Changing an antibody Fv against a baseplate plug gp18 domain

The surface this antibody covers is the N-terminal strand of its target, together with the strands and loops beside it, where acidic side chains lie close to hydrophobic ones. The target is the cyanophage baseplate Pam3 plug gp18 domain-containing protein from Azospirillum baldaniorum, possibly just one domain of it. Every structure and binding outcome here comes from computer prediction, with nothing measured in the laboratory.

Target sequence: MAEFEIPTIPAAQRMTITLGGTIYQLAIDWNGAASCWVLDITDQGGLGLVQGVPLVTGVNLLEQVGYLLIGGARAEILVQSDNNPDLVPSYETLGSTGHLYFTTP

Starting heavy-chain and light-chain variable domains: VH: EVQLVESGGGLVQPGGSLRLSCATSGYISNRYSFHWMRQAPGKGLEWVAGIYGRSGKTSYADSVKGRFTISVDKSKNTLYLQMNSLRAEDTAVYYCARYVRILFDDTIELTAVWGQGTLVTVSS VL: DIQMTQSPSSLSASVGDRVTITCRASQDVINLLNWYQQKPGKAPKLLIYYTDKLQSGVPSRFSGSGSGTDYTLTISSLQPEDFATYYCQQDFYDPWTFGAGTKVEIK

Predicted complex (target, then binder):
């Protein structure tokens, strides 16, 4: 089992990652109205796989999309803050104390 | 640079108990996993146990399940291995290690830091 | 558990030789395969991770390759400081498993 950090910054950002041999695009943006960071995931063809999912703690952000399999098991994306894993990252804390994690089975 | 220092090794009789400590110079956070590996005299490396920072999950080699317990005390920046019901085959140098993995730009970056080891001898 | 079959168990070589060490996993480890160097009385040192990524400070004469179940460590021109024991290790499945090691000795 491997637990990975996906590095983030406290700004709008785009990144390309490989999940289970498939290339995905991640976008993280601040939703000022909701006062939270949000995640979008699209495939290479531009299909929106996950849209507008808040970067909140305590849940698997991929729960509603069970198709990301590595070694036959579902991968997870989770958010935690240093010193208090349940603390949702603020605008300023994403990438410093607030972290995005990817876990293989 | 983070350093890991093992302590608590020594001579113990079969059936006895021993607790190993691994002091870290860096803070313990959920981004890390911590592991114990061992090497019997003249033998190869064997993974013993791991604790994963994000999940808090622990995992053990079959040879030690039910006898050994890995744990972390974040306030002391210390990893532990509690070893119970020790056997002669548990005789080894025990290494602690810290791993961190970063996933970015279609690649993986891994950093691993190992301690220098502590000798455990299980003998009558 | 994943068995890691490492070969050869030992080899003798001269400074300047090209050295190749192989590692076979009993299952696909999706390139989560590491190589370690260990000198007598010292802790293992990570050389290569994720099949072919060199750890910081590792000389470029070390390289890794492979996929699926078959992986290779190559030393392109052996140096005096490279005489050591080398281990492969998979870290995708728990338990983590190591190869039995390859001792590289001076001829």
């Amino acid at each position: 089992m491997a637990e990975f950090e996906i590095p983030t910054i406290p700004a709008a950002q785009r990144m390309t990652i490989t999940l289970g041999g498939t290339i995905y695009q991640l976008a993280i943006d601040w939703n000022g109205a909701a006062s939270c960071w949000v995640l979008d995931i699209t495939d290479q063809g531009g299909l929106g796989l996950v849209q507008g999912v808040p970067l909140v703690t305590g849940v698997n952000l991929l729960e509603q999309v069970g198709y990301l399999l590595i070694g036959g098991a579902r991968a997870e994306i989770l958010v935690q803050s240093d010193n208090n894993p349940d603390l949702v990252p603020s605008y300023e804390t994403l990438g410093s104390t607030g972290h995005l994690y990817f876990t293989t089975p | 640079e983070v350093q890991l220092v093992e302590s608590g090794g020594g001579l113990v009789q079969p059936g006895g108990s021993l607790r190993l400590s691994c002091a870290t110079s860096g803070y313990i956070s959920n981004r890390y996993s911590f592991h114990w590996m061992r090497q019997a005299p003249g033998k190869g490396l064997e993974w013993v146990a791991g604790i994963y920072g994000r999940s808090g999950k622990t995992s053990y080699a079959d040879s030690v399940k039910g006898r050994f317990t890995i744990s972390v005390d974040k306030s002391k920046n210390t990893l532990y291995l509690q070893m119970n019901s020790l056997r002669a085959e548990d005789t080894a140098v025990y290494y602690c290690a810290r791993y961190v993995r970063i996933l970015f730009d279609d690649t993986i970056e891994l950093t691993a830091v190992w301690g220098q080891g502590t000798l455990v001898t299980v003998s009558s | 558990d994943i068995q890691m079959t490492q070969s050869p168990s030992s080899l003798s070589a001269s400074v300047g030789d090209r050295v190749t060490i192989t590692c076979r996993a009993s299952q696909d480890v999706i390139n989560l395969l590491n190589w370690y160097q260990q000198k007598p009385g010292k802790a293992p040192k990570l050389l290569i991770y994720y099949t072919d990524k060199l750890q910081s400070g590792v000389p470029s004469r070390f390289s890794g390759s492979g996929s699926g179940t078959d992986y290779t460590l190559t030393i392109s021109s052996l140096q005096p400081e490279d005489f050591a024991t080398y281990y492969c290790q998979q870290d995708f499945y728990d338990p983590w498993t190591f190869g039995a090691g390859t001792k590289v000795e001076i001829k």

Residues are numbered sequentially along each chain, without an antibody numbering scheme. Each variant is compared with the parent sequence, the best design up to that point.

The first variant is light-chain Tyr93→Leu, in CDR-L3, where the tyrosine only grazes target Met1. When it is introduced, the predicted complex is about as tight as before. Leucine brushes target Met1 and Pro105, suggesting that neither side chain contributes much here. The parent sequence keeps tyrosine.

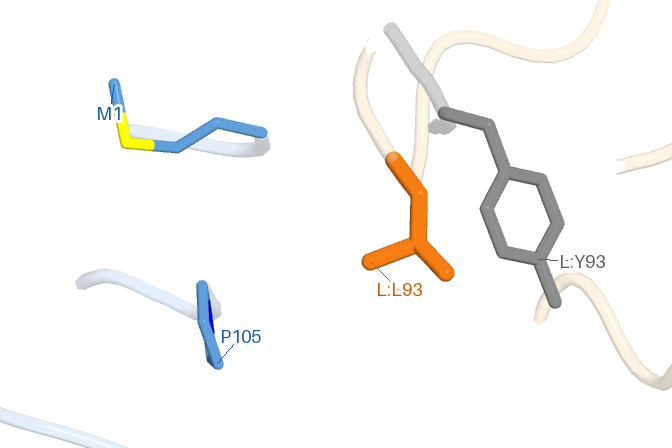
Light-chain Tyr93→Leu is shown by target Met1 and Pro105, with the old side chain gray, the new one orange and target residues blue. The close-ups each come from a single predicted structure, whose polar contacts are dashed; the text follows the consensus of the predictions, so the two can differ.

Next door, light-chain Phe92→Trp replaces a ring that rests on target Thr104, while its backbone hydrogen-bonds to target Met1. This mutation gives an improved predicted affinity. Tryptophan keeps both contacts and adds target Ile70, Gly71, Ala73 and Pro105. Its larger ring probably buries more surface by bridging that loop and the target's C-terminus. Trp92 joins the parent sequence.

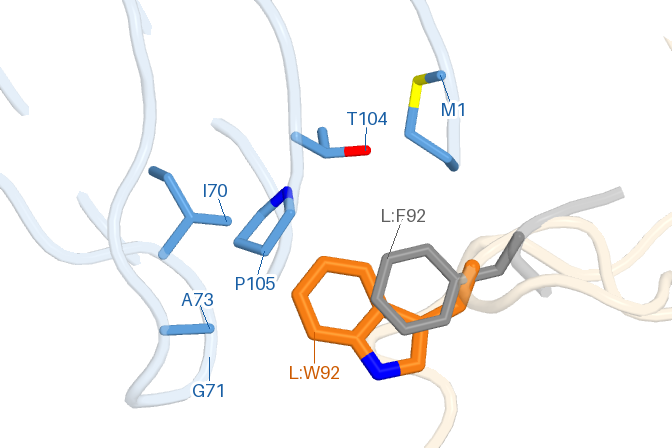
Light-chain Phe92→Trp is shown with target Met1, Ile70, Gly71, Ala73, Thr104 and Pro105.

Heavy-chain Lys57→Arg + Val100→Ile comes with light-chain Ile30→Gly. Lys57 lies against target Met1, Val100 has no lasting target contact, and Ile30 sits on target Gly20. What the combination does to predicted binding is weaken it. Arg57 keeps Met1 and adds a salt bridge to target Glu76, Ile100 stays off the target, and Gly30 hardly reaches Gly20. The contacts do not clearly explain the decline, and the variant is dropped.

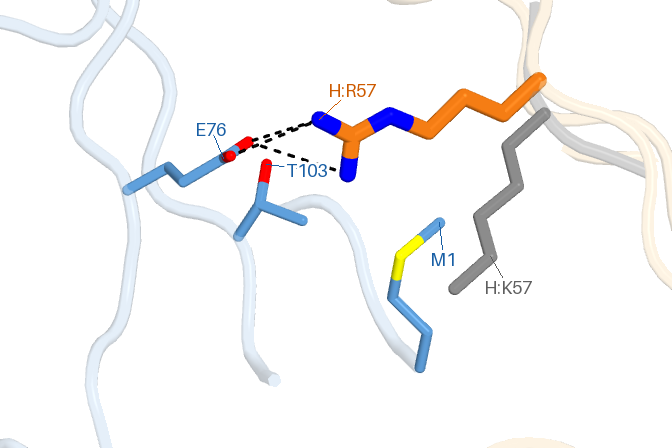
Heavy-chain Lys57→Arg is shown with target Met1, Glu76 and Thr103.

Another variant combines heavy-chain Tyr52→Glu + Leu103→Gly with light-chain Asp91→Met. Tyr52 covers target Met1 and Glu3 and hydrogen-bonds to the Met1 backbone, as does the backbone of Asp91. Leu103, in CDR-H3, nestles among target Phe4, Ile6, Ile17 and Phe102. When these mutations are introduced, the modelled complex is far weaker. Glu52 puts like charge near Glu3, Gly103 retains only a backbone bond to target Glu5, and both bonds to Met1 disappear. Any of these could contribute, and none of the mutations is kept.

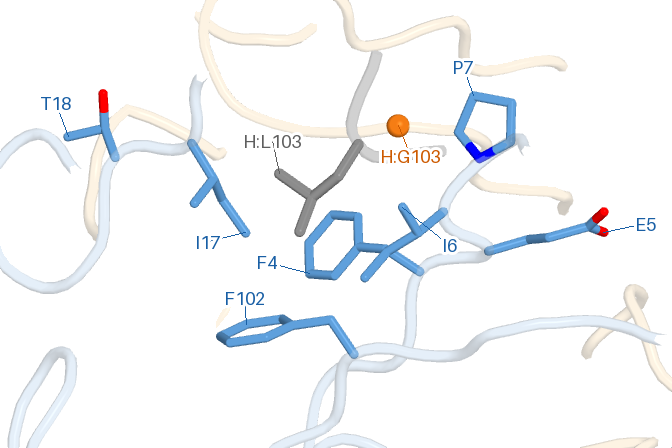
Heavy-chain Leu103→Gly is shown with target Phe4, Glu5, Ile6, Ile17 and Phe102.

Light-chain Asp91→Arg changes that backbone partner of target Met1 by itself. It gives a severely compromised predicted affinity. Arg91 loses the bond and merely skims target Phe4, while heavy-chain Ile108 comes off Phe4 and light-chain Asp94 stops packing on Met1. Since methionine also lost the bond, longer side chains may disturb how CDR-L3 sits against the target's N-terminus. Asp91 stays.

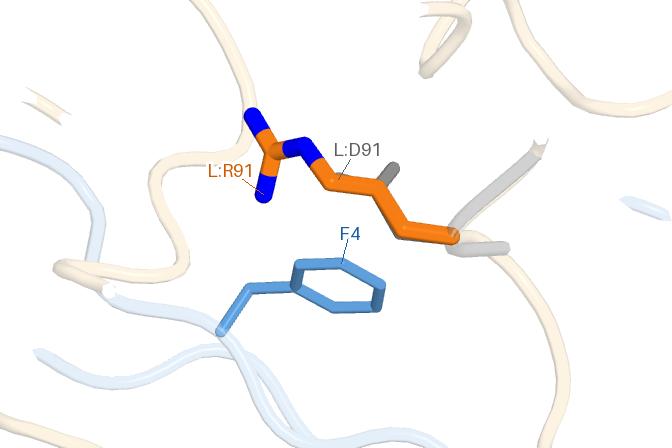
Light-chain Asp91→Arg is shown near target Phe4, with the old binder laid onto the new pose.

Heavy-chain Leu103→Gln puts an amide in place of the leucine among target Phe4, Ile6, Ile17 and Phe102. Its predicted effect is to weaken binding. Glutamine keeps Ile17 and the backbone bond to target Glu5, and hydrogen-bonds to the backbone of target Thr18, but leaves the other three residues. One polar bond seems poor compensation for that hydrophobic packing, and leucine is retained.

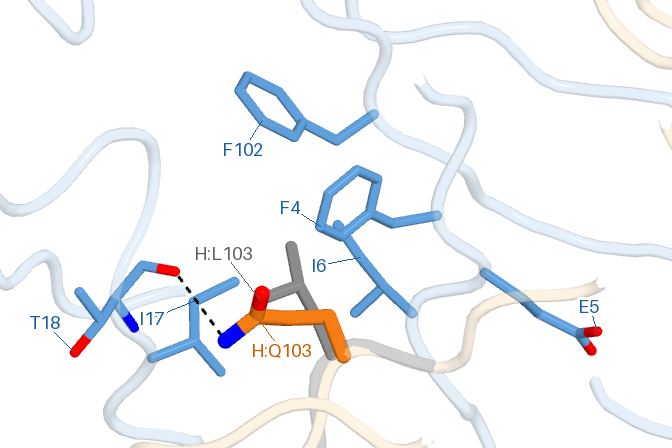
Heavy-chain Leu103→Gln is shown with target Phe4, Glu5, Ile6, Ile17, Thr18 and Phe102.

Heavy-chain Asn30→Thr + Tyr52→Asn is paired with light-chain Ile30→Val. Asn30 lightly touches target Gln80, Pro85 and Tyr101, Tyr52 covers target Met1 and Glu3, and Ile30 meets target Gly20. With these introduced, the computed complex is essentially no different in strength. Thr30 hydrogen-bonds to target Asp82 and Tyr101, Asn52 trades its old contacts for a hydrogen bond to Glu3, and Val30 moves onto target Leu19 and Gly71. Gains and losses may cancel. The parent sequence stands.

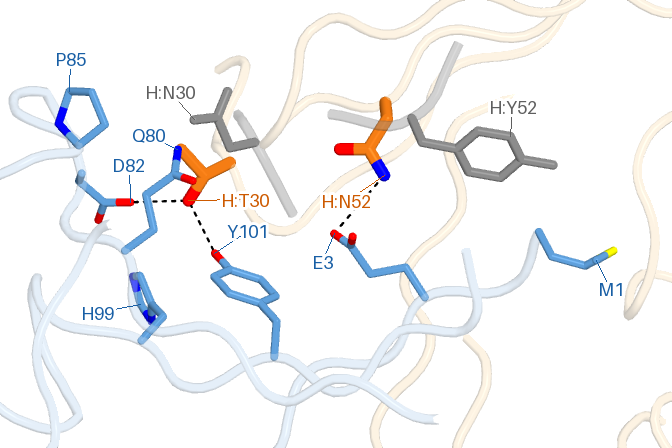
Heavy-chain Asn30→Thr + Tyr52→Asn is shown with target Met1, Glu3, Gln80, Asp82, Pro85 and Tyr101.

Heavy-chain Leu103→Phe brings an aromatic ring to leucine's place among target Phe4, Ile6, Ile17 and Phe102. The resulting affinity is predicted to be compromised. Phenylalanine reaches all four and keeps the backbone bond, although light-chain Trp92 loses target Ile70, as it did with glutamine. Hydrophobicity alone appears insufficient, and leucine's size and branched shape may fit better. Leucine remains.

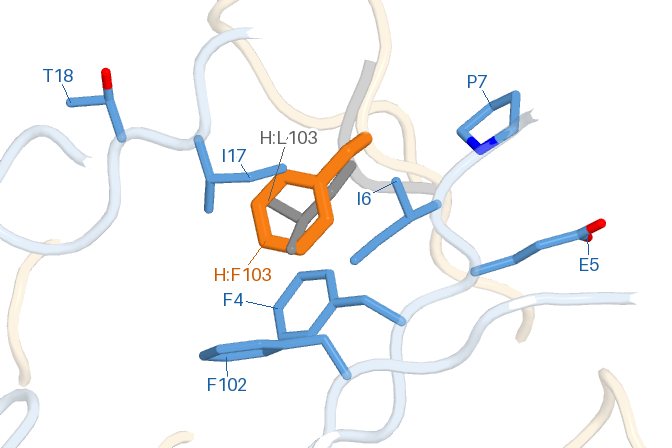
Heavy-chain Leu103→Phe is shown with target Phe4, Glu5, Ile6, Ile17 and Phe102.

Heavy-chain Thr58→Ile + Arg101→Tyr comes with light-chain Ile30→Leu. Thr58 makes no stable target contact, Arg101 lies along target Ala2 and Phe4 with a backbone bond to Glu5, and Ile30 touches target Gly20. What these do to modelled binding is weaken it. Ile58 gains nothing, the new tyrosine loses Ala2, and Leu30 shifts to target Gly71. Heavy-chain Arg54 also loses its salt bridge to target Glu3. The cause cannot be singled out, and the set is discarded.

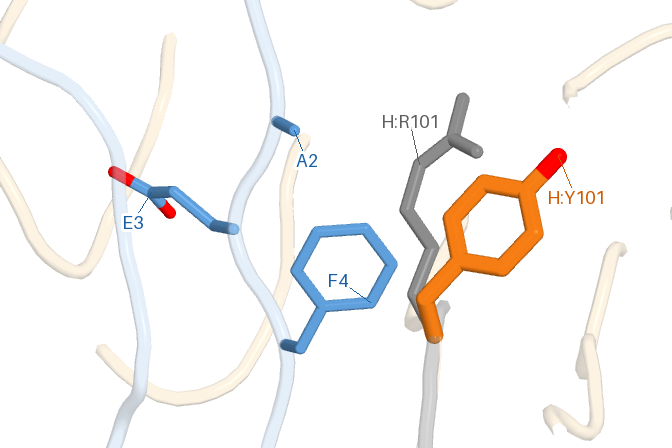
Heavy-chain Arg101→Tyr is shown with target Ala2, Glu3 and Phe4.

Heavy-chain Lys57→Met + Arg101→Tyr and light-chain Ile30→Tyr replace residues touching target Met1, Ala2 and Phe4, and Gly20, respectively. When they are introduced, the complex is predicted to be weaker. Met57 keeps Met1, and Tyr30 adds packing and a hydrogen bond at target Gly71. The tyrosine at 101 again loses Ala2, and heavy-chain Tyr52 loses its bond to Met1. The shared Arg101 mutation is a suspect, though it is never tested alone. Nothing is carried forward.

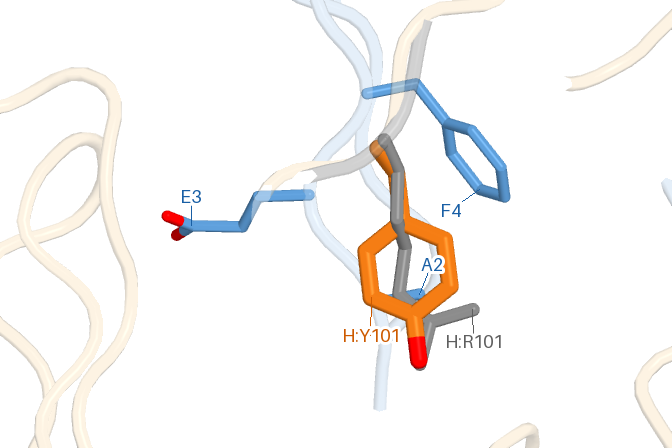
Heavy-chain Arg101→Tyr is shown in this variant beside target Ala2, Glu3 and Phe4.

Heavy-chain Arg31→Tyr + Arg54→Lys + Asp106→Gly touches all three heavy-chain loops. Arg31 forms a salt bridge with target Glu5, Arg54 forms one with target Glu3 and hydrogen-bonds to Thr103, and Asp106 packs against target Thr16. Introduced together, they give a lower computed affinity. Tyr31 moves onto target Tyr101, Lys54 keeps its packing but loses both side-chain bonds, and Gly106 holds Thr16 only through the backbone. Giving up so much for little new packing may explain the result. The parent sequence is unchanged.

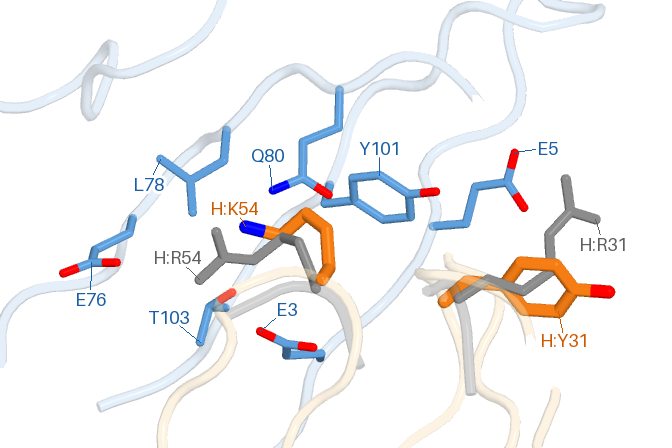
Heavy-chain Arg54→Lys + Arg31→Tyr is shown with target Glu3, Glu5, Leu78, Gln80, Tyr101 and Thr103.

Heavy-chain Arg101→Thr + Asp106→Arg is joined by light-chain Leu32→Met. Arg101 covers target Ala2 and Phe4, Asp106 lies on target Thr16, and Leu32 grazes target Phe4 and Leu19. Their predicted effect is to weaken binding. Met32 settles on Phe4, but Thr101 loses Ala2 and Arg106 loses the packing on Thr16. Both backbone bonds survive, so the side chains may matter in their own right. These mutations are left behind.

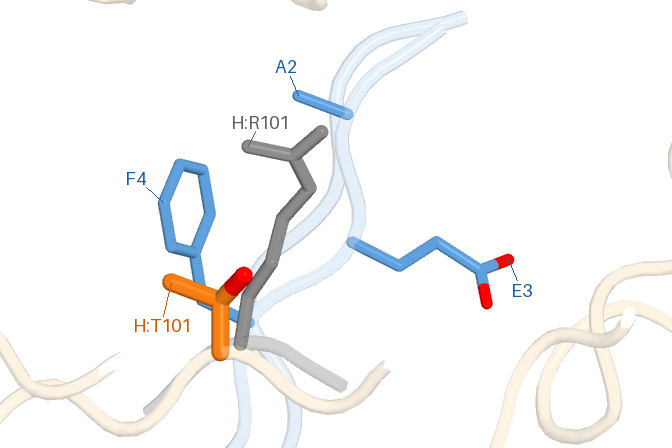
Heavy-chain Arg101→Thr is shown with target Ala2, Glu3 and Phe4.

Heavy-chain Arg54→Phe + Val100→Ile comes with light-chain Ile30→Gly. Besides its polar bonds, Arg54 packs on target Glu3, Leu78, Gln80 and Tyr101. Val100 is off the target and Ile30 touches target Gly20. When these are introduced, the predicted complex is tighter. Phe54 gives up the salt bridge and lies across target Glu3, Glu5, His99 and Tyr101, while Ile100 and Gly30 contact little or nothing. Those two also appeared with Lys57→Arg in a variant predicted weaker, which points to the ring's fit on these strands without isolating it. All three enter the parent sequence.

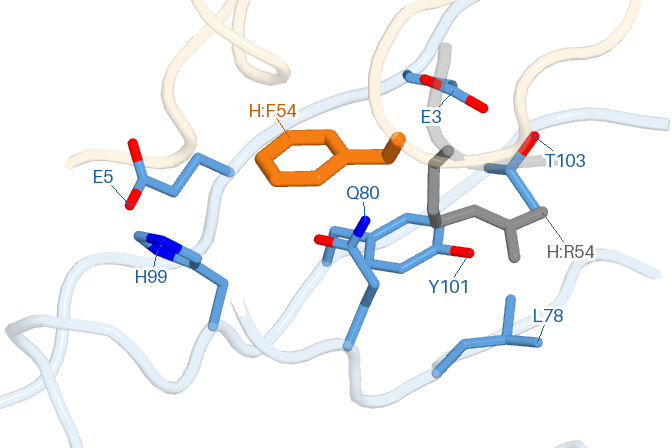
Heavy-chain Arg54→Phe is shown with target Glu3, Glu5, Leu78, Gln80, His99, Tyr101 and Thr103.

Heavy-chain Lys57→Arg + Ile102→Thr + Thr107→Gly replaces a lysine on target Met1, an isoleucine on target Pro7 and a threonine with no regular target contact. The combination gives an improved modelled affinity. The new residues have the same partners as the old, but heavy-chain Phe104 now packs on Pro7, and Asp105 reaches target Met15 and the Thr16 backbone. CDR-H3 may be settling differently, perhaps helped by glycine's flexibility, though no single mutation can be credited. All three are carried forward.

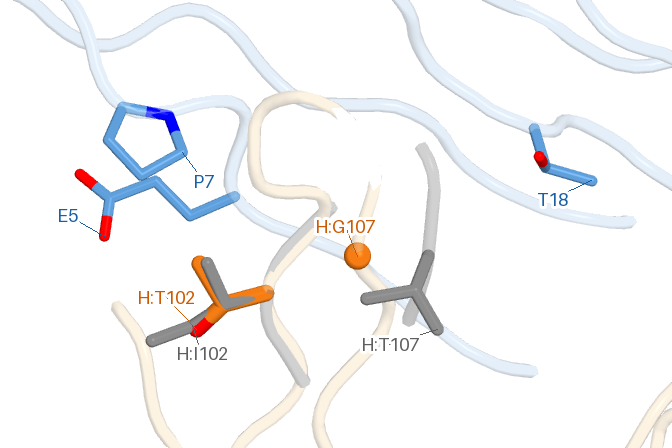
Heavy-chain Ile102→Thr + Thr107→Gly is shown with target Glu5, Pro7 and Thr18.

Heavy-chain Ile108→Tyr enlarges a CDR-H3 side chain that rests on target Phe4. What it does to predicted binding is weaken it greatly. Tyrosine still touches Phe4, but heavy-chain Phe54 loses target Glu5 and His99, and light-chain Asp91 loses its bond to target Met1. The ring probably needs more room than is available and shifts the wider interface. Isoleucine stays.

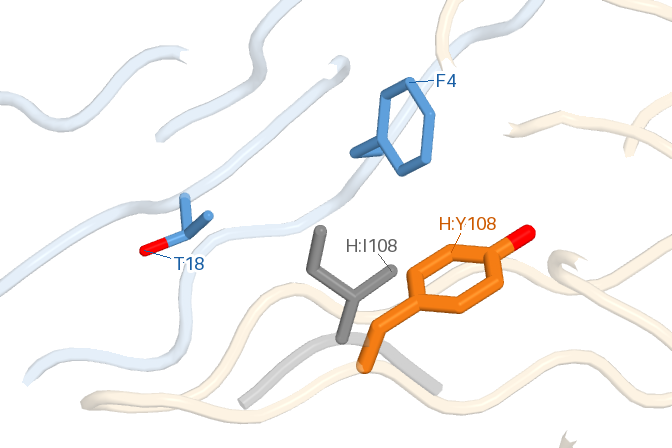
Heavy-chain Ile108→Tyr is shown with target Phe4 and Thr18.

In heavy-chain Tyr52→Phe + Arg101→Leu + Thr102→Tyr, the old residues contact target Met1 and Glu3, Ala2 through Glu5, and Pro7, respectively. With these introduced, the complex is predicted to be far weaker. Phe52 lacks the hydroxyl that bonded to Met1, Leu101 loses Ala2 and Glu3, and Tyr102 adds Glu5. Light-chain Asp94 also lets go of Met1. A looser hold on the N-terminus is a plausible cause, and the variant is dropped.

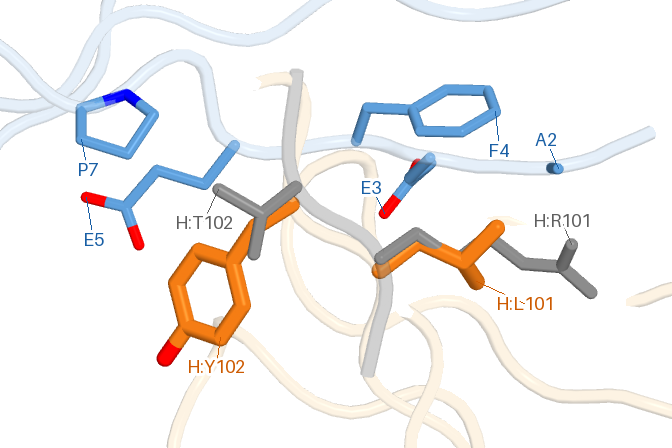
Heavy-chain Arg101→Leu + Thr102→Tyr is shown with target Ala2, Glu3, Phe4, Glu5 and Pro7.

The best design overall carries heavy-chain Arg54→Phe + Lys57→Arg + Val100→Ile + Ile102→Thr + Thr107→Gly and light-chain Ile30→Gly + Phe92→Trp. It is predicted to bind far better than the starting antibody, with a confidently modelled interface.

Final sequences: VH: EVQLVESGGGLVQPGGSLRLSCATSGYISNRYSFHWMRQAPGKGLEWVAGIYGFSGRTSYADSVKGRFTISVDKSKNTLYLQMNSLRAEDTAVYYCARYIRTLFDDGIELTAVWGQGTLVTVSS VL: DIQMTQSPSSLSASVGDRVTITCRASQDVGNLLNWYQQKPGKAPKLLIYYTDKLQSGVPSRFSGSGSGTDYTLTISSLQPEDFATYYCQQDWYDPWTFGAGTKVEIK

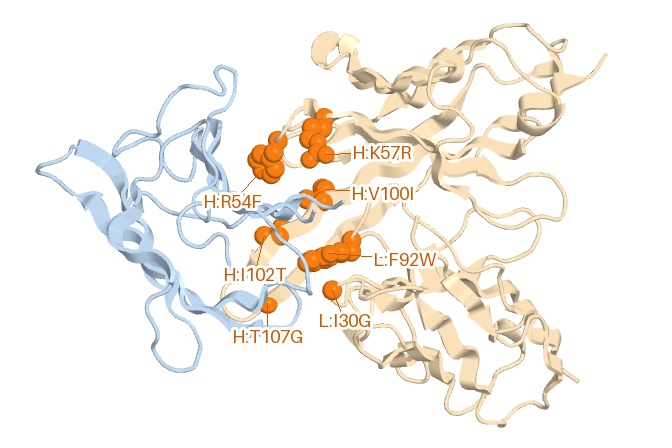
The whole final complex is shown with the target pale blue, the binder pale orange and side chains that differ from the start as orange spheres.

For this target, the predictions favor a binder that holds the N-terminal strand with both chains. Target Met1 takes hydrogen bonds from CDR-L3, including light-chain Asp91, and from heavy-chain Tyr52. Heavy-chain Arg101 and Leu103 pair with the backbone of target Glu5, and Arg31 offers its side chain a positive charge. Around target Phe4, medium-sized aliphatic residues are preferred: leucine at heavy-chain 103 and isoleucine at 108. Rings suit the flanks, with tryptophan at light-chain 92 and, less certainly, phenylalanine at heavy-chain 54.

The predictions argue against a polar or aromatic residue at heavy-chain 103, tyrosine at 108 and a long side chain at light-chain 91. Acidic residues near target Glu3 and replacements for heavy-chain Arg101 also look unfavorable, although that evidence comes only from combined mutations.